Student: The target is aldoketomutase: MSSELIHTCYRIVEIDRSVAFYGALGFEEVHRMSLPDGATNVFMGLPGDGARLELTYNPGVESYDVGSGYGHIAVTTGDLDSALADLAEQGITPEKPPYTVSDGGSRICFVRDPDDYRIELIERG

The starting minibinder is: QSEADIKREFEDELRAKDEEYARRFYAAMASGGPEVPRVREDARNAFWEALGDYLERLRRWRASQ

Structure prediction before any mutation:
């Protein structure tokens, strides 16, 4: 039996805006678990990939400090321009316009989600 | 059995888990609250277990087609 990375968990301050952000990147909500006090976990995944992203909402928390040691996660997209257009409607723009690392390579860019978690977008397709 | 049946069974299991953990949450609150963090952790673990079982069943079904 081989090991497998199961999920990454991000603490978020607002559910709907985070769900909309990852929706623009192709994630779908697989399940949501809410306790009566409002504490909520949202489990999101790319099609066919289970649920590798967990978003944790804790009532009453208005901000989180991501810290200096966090890098990013990377996701692929089949249409980077479309994803960025959807993000622009949410008021989110990439750190720099899309670029390639090497000749013939994929276009990439970095965006930050609504809680400042950095995400690398890699165009494949 | 179809792929849609496997997904429906997964969704039914999640609905049952949500109801179970809601009941446990209210019991934890009635006891003053010290068990609330454990109930939340147990609910998270139940979701991950159910998802793992679903993905394995789906993988096996697809391999048999």
């Amino acid at each position: 039996m081989s090991s497998e990375l199961i999920h990454t968990c991000y603490r978020i301050v607002e559910i709907d805006r985070s769900v909309a952000f990852y929706g623009a990147l192709g994630f779908e909500e697989v399940h949501r678990m809410s306790l009566p006090d409002g504490a909520t976990n949202v489990f999101m995944g790319l099609p066919g990939d289970g649920a590798r992203l967990e978003l944790t909402y804790n009532p009453g928390v208005e901000s989180y400090d991501v810290g200096s040691g966090y890098g990013h996660i990377a996701v692929t997209t089949g249409d980077l321009d479309s994803a960025l257009a959807d993000l622009a409607e949410q008021g989110i723009t990439p750190e720099k316009p899309p670029y390639t690392v090497s000749d013939g390579g994929s276009r990439i860019c970095f965006v930050r989600d609504p809680d400042d978690y950095r995400i690398e977008l890699i165009e494949r397709g | 059995q179809s792929e849609a049946d496997i997904k429906r069974e997964f969704e039914d299991e999640l609905r049952a888990k949500d109801e179970e953990y809601a009941r446990r949450f209210y019991a934890a609150m009635a006891s003053g609250g010290p068990e609330v963090p454990r109930v939340r952790e147990d609910a998270r673990n139940a979701f991950w277990e159910a998802l793992g079982d679903y993905l394995e069943r789906l993988r096996r079904w697809r391999a048999s087609q």

How does it sit?

Tutor: Every structure and binding outcome here comes from computation, not experiment. Two binder helices lie against the target's strands and loops. The first meets target His31 and Leu35 through Asp37; the second contributes Arg40, Arg44, Phe47 and Trp48. Substitutions always refer to the binder.

Student: Does Asp12→Glu + Glu13→Phe + Lys17→Tyr + Asp18→Glu make it attach better? Only Asp18 has a steady contact, a hydrogen bond to target His31.

Tutor: No, it is predicted to attach less well, with no reliable placement. Longer glutamate might misalign that bond, but its effect isn't isolated.

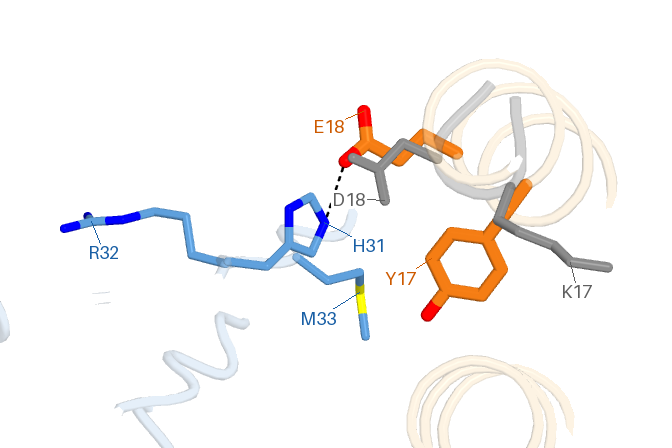
Asp18→Glu and Lys17→Tyr, old side chains gray and new orange, near target His31, Arg32 and Met33 in blue. The close-ups each come from a single predicted structure, whose polar contacts are dashed; the discussion ignores those that don't recur across predictions.

Student: Is Arg40→Ile + Phe47→Ile + Leu55→Gln likely to strengthen binding? Arg40 hydrogen-bonds to target Asn41, Asn58 and nearby backbone; Phe47 touches target Val30, His31 and Phe43; Leu55 meets target Gly50.

Tutor: No, it probably weakens it. The modelled pose is uncertain, perhaps partly because isoleucine cannot supply arginine's hydrogen bonds.

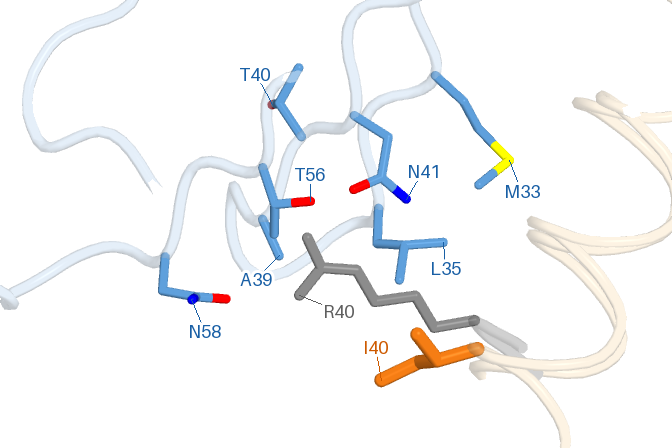
Arg40→Ile near target Leu35, Asn41 and Asn58.

Student: Characterise Phe10→Val + Leu14→Val + Arg40→Glu + Phe47→Val. Besides those Arg40 and Phe47 contacts, Phe10 grazes target Val30 and Leu14 rests on target His31.

Tutor: Very unfavourable: predicted binding suffers greatly, and no clear pose emerges. Lost bulk and reversed charge could both contribute.

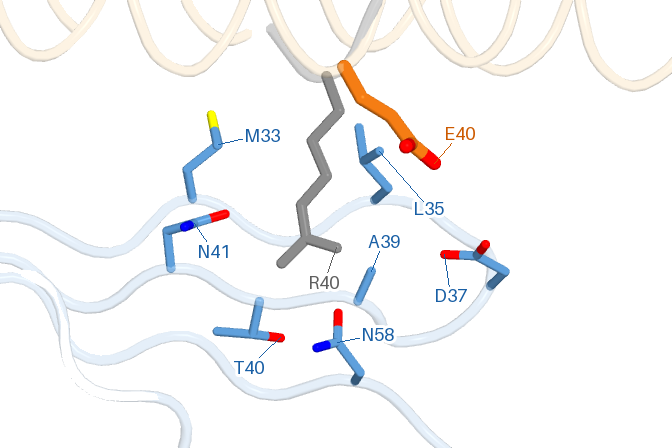
Arg40→Glu, overlaid on the earlier design's pose, near target Leu35, Asp37 and Asn41.

Student: Ala43 touches target Met33. Does Ala43→Phe reduce affinity?

Tutor: No, predicted affinity stays about level. The ring touches the same methionine and finds no new partner. Alanine stays.

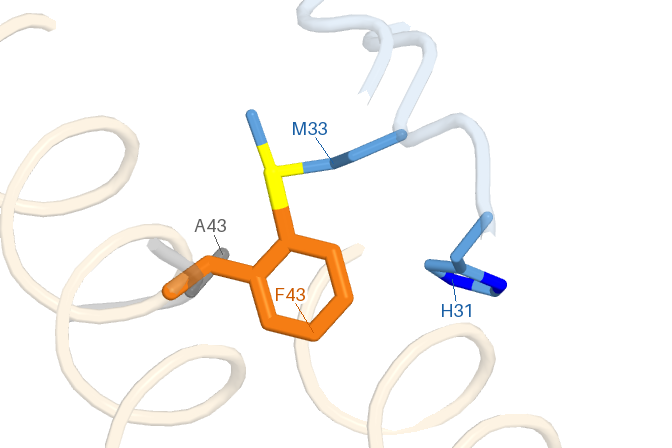
Ala43→Phe beside target His31 and Met33.

Student: Does the binder attach better after Phe25→Val + Phe47→Met + Trp48→Ile? Phe25 covers target Leu35 through Asp37, while the other two share target Phe43.

Tutor: No, modelled attachment is poorer, and the placement is unresolved. Removing three aromatic rings may cost too much packing.

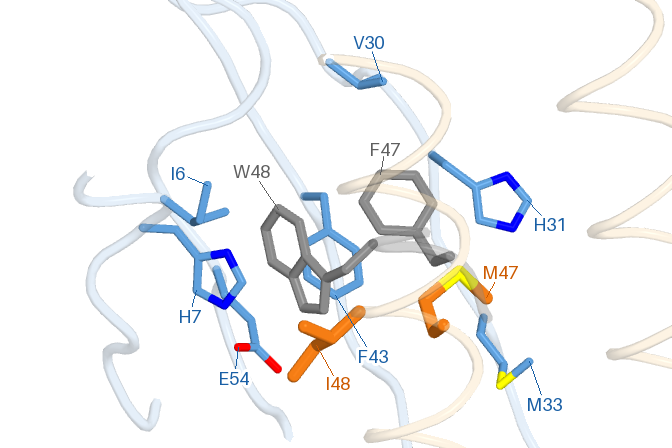
Phe47→Met and Trp48→Ile near target His7, Val30 and Phe43.

Student: Is Phe10→Tyr + Leu14→Val + Asp18→Arg + Phe47→Tyr likely to strengthen binding? The originals gather around target Val30 and His31.

Tutor: No, weaker binding is expected. The added polar groups may suit that patch poorly, though there is no dependable pose to confirm it.

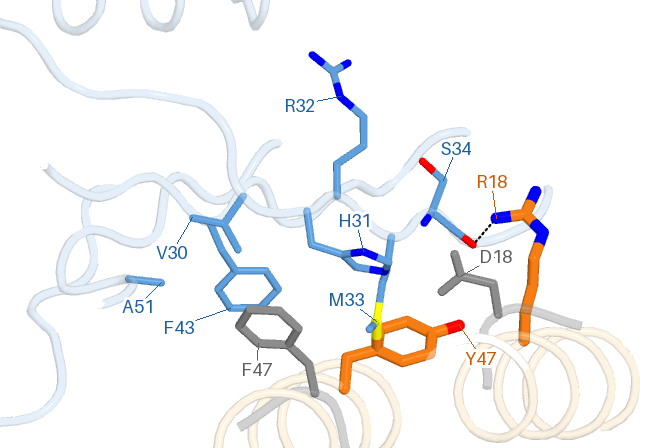
Phe47→Tyr and Asp18→Arg near target Val30, His31 and Phe43.

Student: Characterise Phe10→Ile + Leu51→Val + Leu55→Phe, where the originals reach target Val30, Ala51 and Gly50 respectively.

Tutor: Unfavourable: computed binding suffers, and the contacts are uncertain. All three remain hydrophobic, so shape may be the problem.

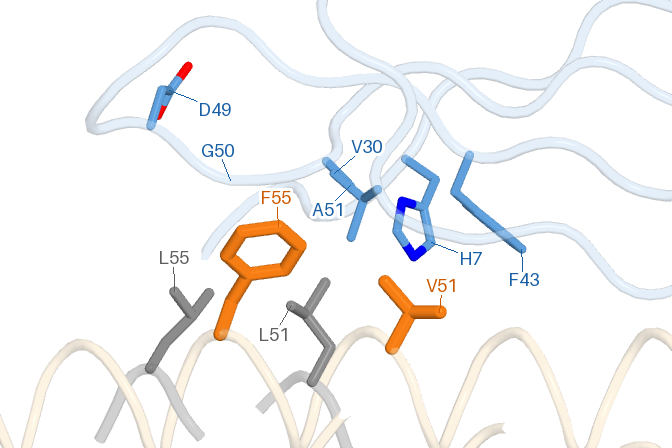
Leu55→Phe and Leu51→Val near target Asp49, Gly50 and Ala51.

Student: Does Arg40→Glu alone reduce affinity? Along with its hydrogen bonds, arginine lies against target Leu35 and Ala39.

Tutor: Yes, predicted affinity falls sharply, with no convincing pose. Glutamate is shorter, negative and unable to donate those bonds. That plausibly explains the loss, and could account for the earlier variant containing it.

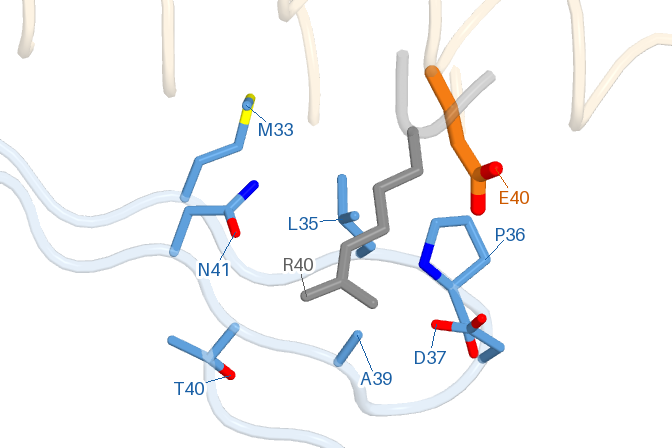
Arg40→Glu near target Leu35, Asp37 and Asn41.

Student: Does Asp18→Lys + Phe25→Ile + Arg44→His + Phe47→Met improve attachment? Arg44 forms a salt bridge with target Glu54; the others contact target His31 or the Leu35 stretch.

Tutor: No, it is expected to attach less well, and its position is unclear. Short, mostly neutral histidine probably cannot keep the bridge, one of several possible costs.

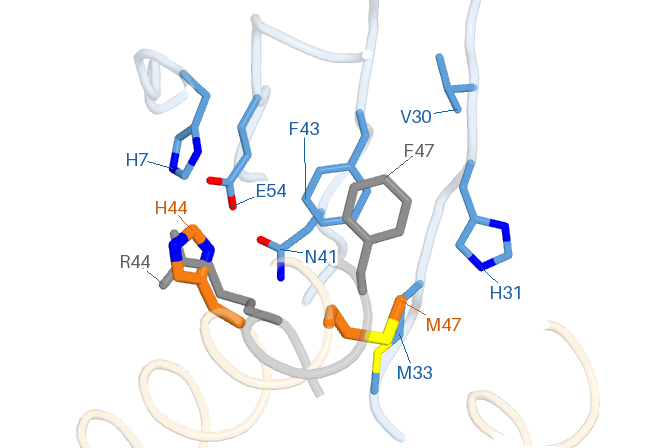
Phe47→Met and Arg44→His near target Phe43 and Glu54.

Student: Leu14 leans on target His31. Is Leu14→His likely to strengthen binding?

Tutor: No, the prediction is weaker binding, without a settled pose. This spot may prefer a nonpolar side chain.

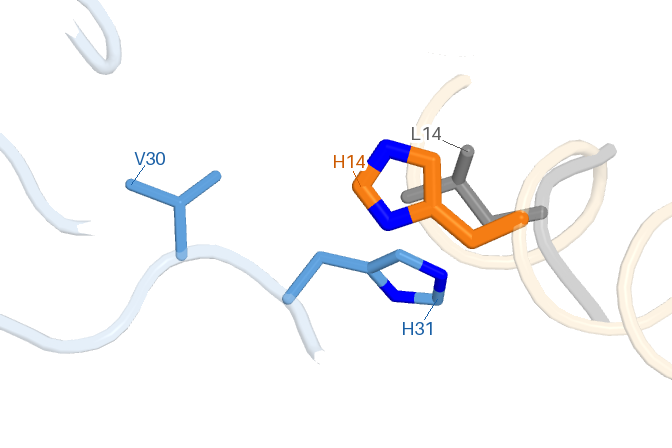
Leu14→His beside target Val30 and His31.

Student: Characterise Trp48→Tyr. Tryptophan touches target Ile6, His7, Phe43, Ala51 and Glu54.

Tutor: Favourable: predicted binding improves. Tyrosine keeps the target His7, Phe43 and Glu54 contacts and adds a hydrogen bond to Glu54, the likely benefit. Binder Leu51 also reaches target Gly50. This replaces the starting sequence as the working design.

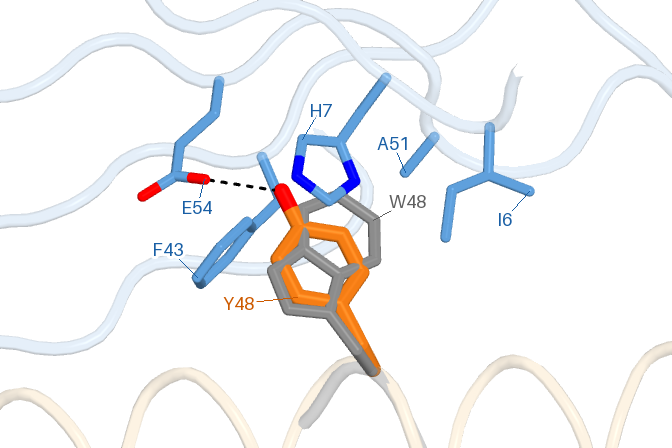
Trp48→Tyr near target His7, Phe43 and Glu54.

Student: Does Arg40→Tyr + Arg44→His + Phe47→Ile + Tyr48→Asn reduce affinity? Their target partners include Asn41, Phe43 and Glu54.

Tutor: Yes, computed affinity drops steeply, leaving no trustworthy pose. Replacing both arginines and both rings probably dismantles the interface's centre.

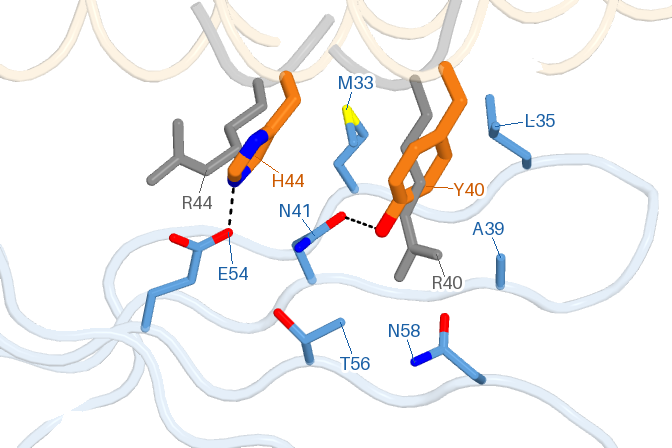
Arg40→Tyr and Arg44→His near target Leu35, Asn41 and Glu54.

Student: Binder Leu51 touches target Gly50 and Ala51. Is attachment better after Leu51→Asp?

Tutor: No, it is predicted to be worse. Aspartate hydrogen-bonds to target Ala51's backbone and binder Arg44 reaches target Asn41, but binder Arg40 loses its bond to target Tyr57's backbone. That and the missing leucine packing may outweigh the gains.

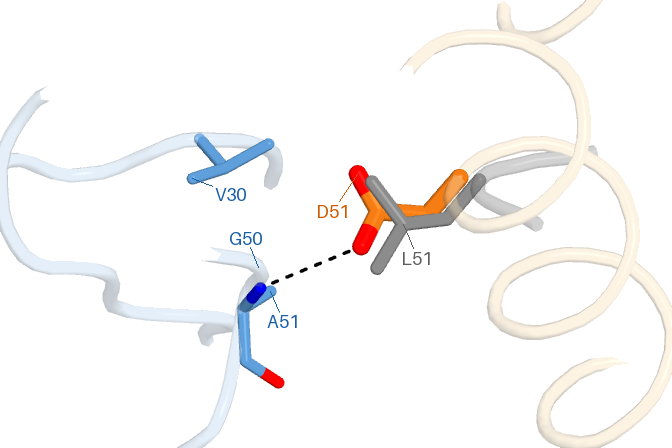
Leu51→Asp near target Val30, Gly50 and Ala51.

Student: Glu13 has no lasting target contact. Is Glu13→Arg likely to strengthen binding?

Tutor: No, it is predicted to be about neutral. Arginine finds no steady partner either, and the working design stands.

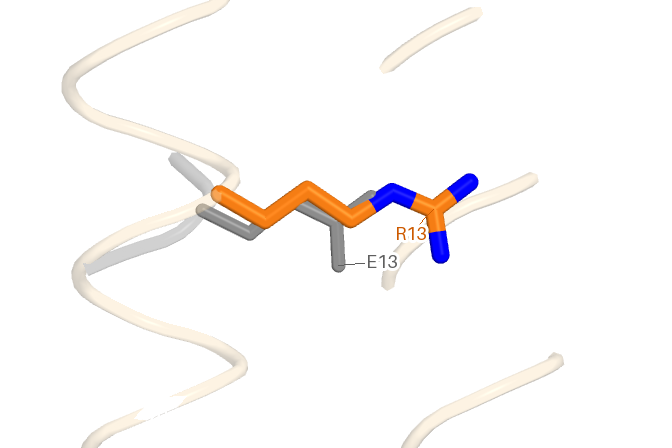
Glu13→Arg, with no target residue close enough to draw.

Student: Characterise Lys17→Ile + Phe25→Val + Pro34→Glu. Only Phe25 steadily engages the target, at Leu35, Pro36 and Asp37.

Tutor: Favourable: modelled binding improves, making this the working design. Val25 keeps those contacts, Ile17 brushes target Met33, and Glu34, in the binder's loop, has no steady partner. Binder Met29 gains target Pro36 and Asp37, and binder Val36 also gains Asp37, although Arg40 loses its bonds to the target backbone. Smaller valine may let its neighbours approach, but no substitution earns sole credit.

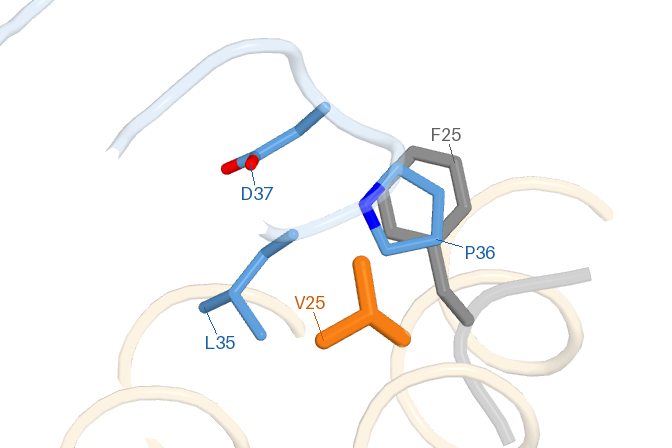
Phe25→Val beside target Leu35, Pro36 and Asp37.

Student: Does Ile17→Val + Asp18→Thr + Val36→Ala reduce affinity? They currently meet target Met33, His31 and Asp37 respectively.

Tutor: Yes, the predicted reduction is large. Val17 still brushes its partner and Thr18 keeps the hydrogen bond, while Ala36 only skims target Asp37. These modest changes don't explain so large a loss.

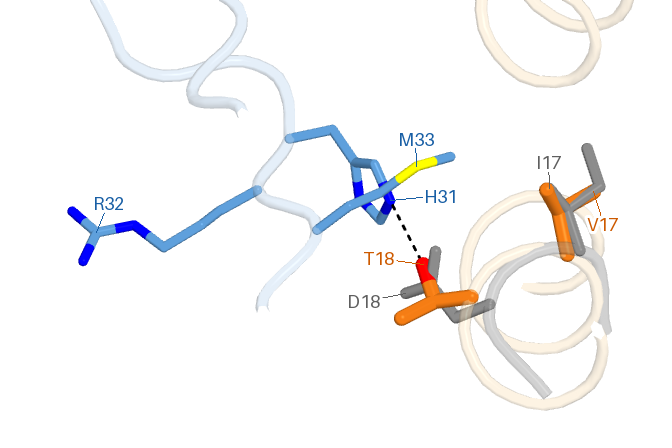
Asp18→Thr and Ile17→Val near target His31, Arg32 and Met33.

Student: Does the binder attach better after Glu13→Arg + Tyr26→Arg + Leu51→Asp + Ser64→Gln? Tyr26 grazes target Pro36, Leu51 covers target Gly50 and Ala51, and the others lack steady contacts.

Tutor: Yes, it is predicted to attach better and becomes the working design. Asp51 both rests on target Ala51 and hydrogen-bonds to its backbone; the other new residues have no steady target partners. Binder Phe10 settles on target Val30, and binder Tyr21 on target Met33 and Ser34, while some contacts with target Pro36 and Asp37 disappear. Earlier, Leu51→Asp alone hurt and Glu13→Arg was neutral, so the gain may depend on the other substitutions or the changed background.

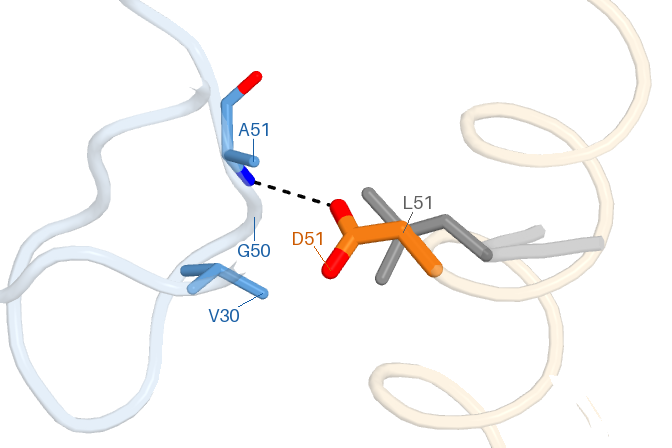
Leu51→Asp beside target Val30, Gly50 and Ala51.

Student: Phe47 now touches target Val30, His31, Met33, Phe43 and Ala51. Is Phe47→Trp likely to strengthen binding?

Tutor: No, much weaker binding is expected, with no reliable placement. The larger ring probably overfills a snug site.

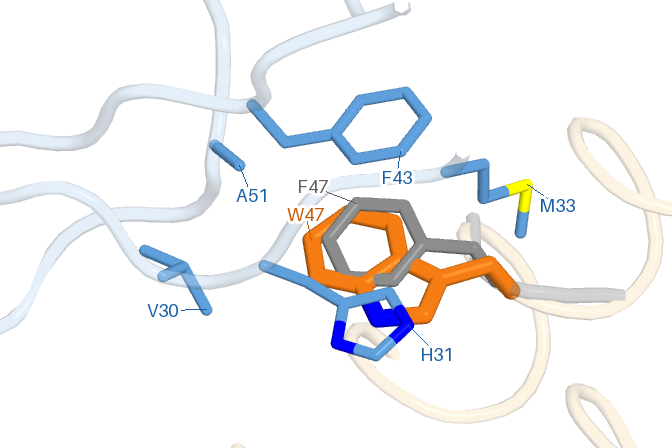
Phe47→Trp among target Val30, Met33 and Phe43.

Student: Characterise Tyr48→Thr. Tyrosine lies against target His7 and Phe43 and hydrogen-bonds to target Glu54.

Tutor: Strongly unfavourable: predicted binding suffers badly. Threonine touches target Ile6 and His7 but seems too short to reach Phe43 or Glu54. Binder Tyr21 also loses its packing against target Met33 and Ser34, while contacts return around target Pro36 and Asp37.

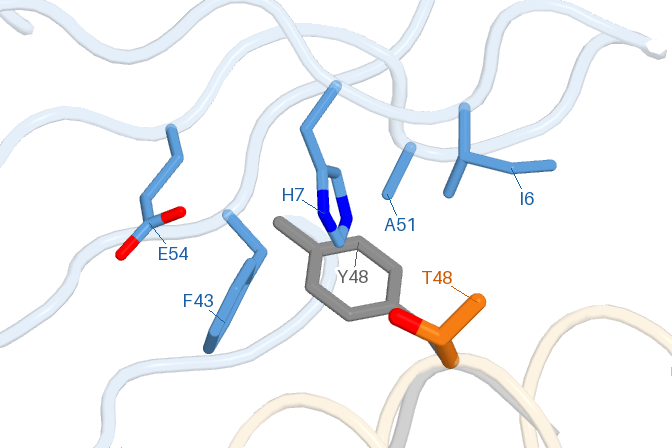
Tyr48→Thr near target His7, Phe43 and Glu54.

Student: Which design comes out best?

Tutor: The last working design, predicted to bind far better than the start: QSEADIKREFEDRLRAIDEEYARRVRAAMASGGEEVPRVREDARNAFYEADGDYLERLRRWRAQQ

It carries Glu13→Arg + Lys17→Ile + Phe25→Val + Tyr26→Arg + Pro34→Glu + Trp48→Tyr + Leu51→Asp + Ser64→Gln, and its interface is modelled with confidence.

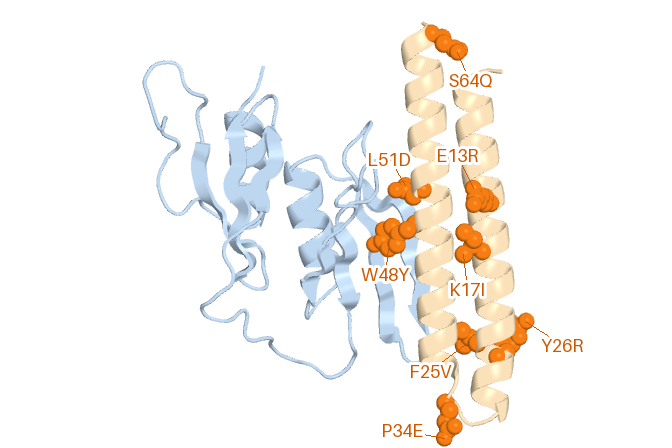
The final complex, target pale blue and binder pale orange, with side chains differing from the start as orange spheres.

Student: What does this target want from a binder?

Tutor: On the second helix, the predictions favour phenylalanine at 47, fitted against target Val30, Met33 and Phe43, and tyrosine at 48, combining ring packing with a hydrogen bond to target Glu54. They favour arginine at 40, bonding to target Asn41. Binder Arg44 supplies a salt bridge to target Glu54, though its contribution is never isolated.

On the first helix, nonpolar Leu14 and hydrogen-bonding Asp18 hold target His31, while Tyr21, Val25 and Met29 cover target Met33 through Pro36. Aspartate at binder position 51 appears to work only in some contexts.

The predictions argue against a negative charge at binder position 40, histidine at 14, a larger ring at 47, a short side chain at 48, or replacing several central contacts at once.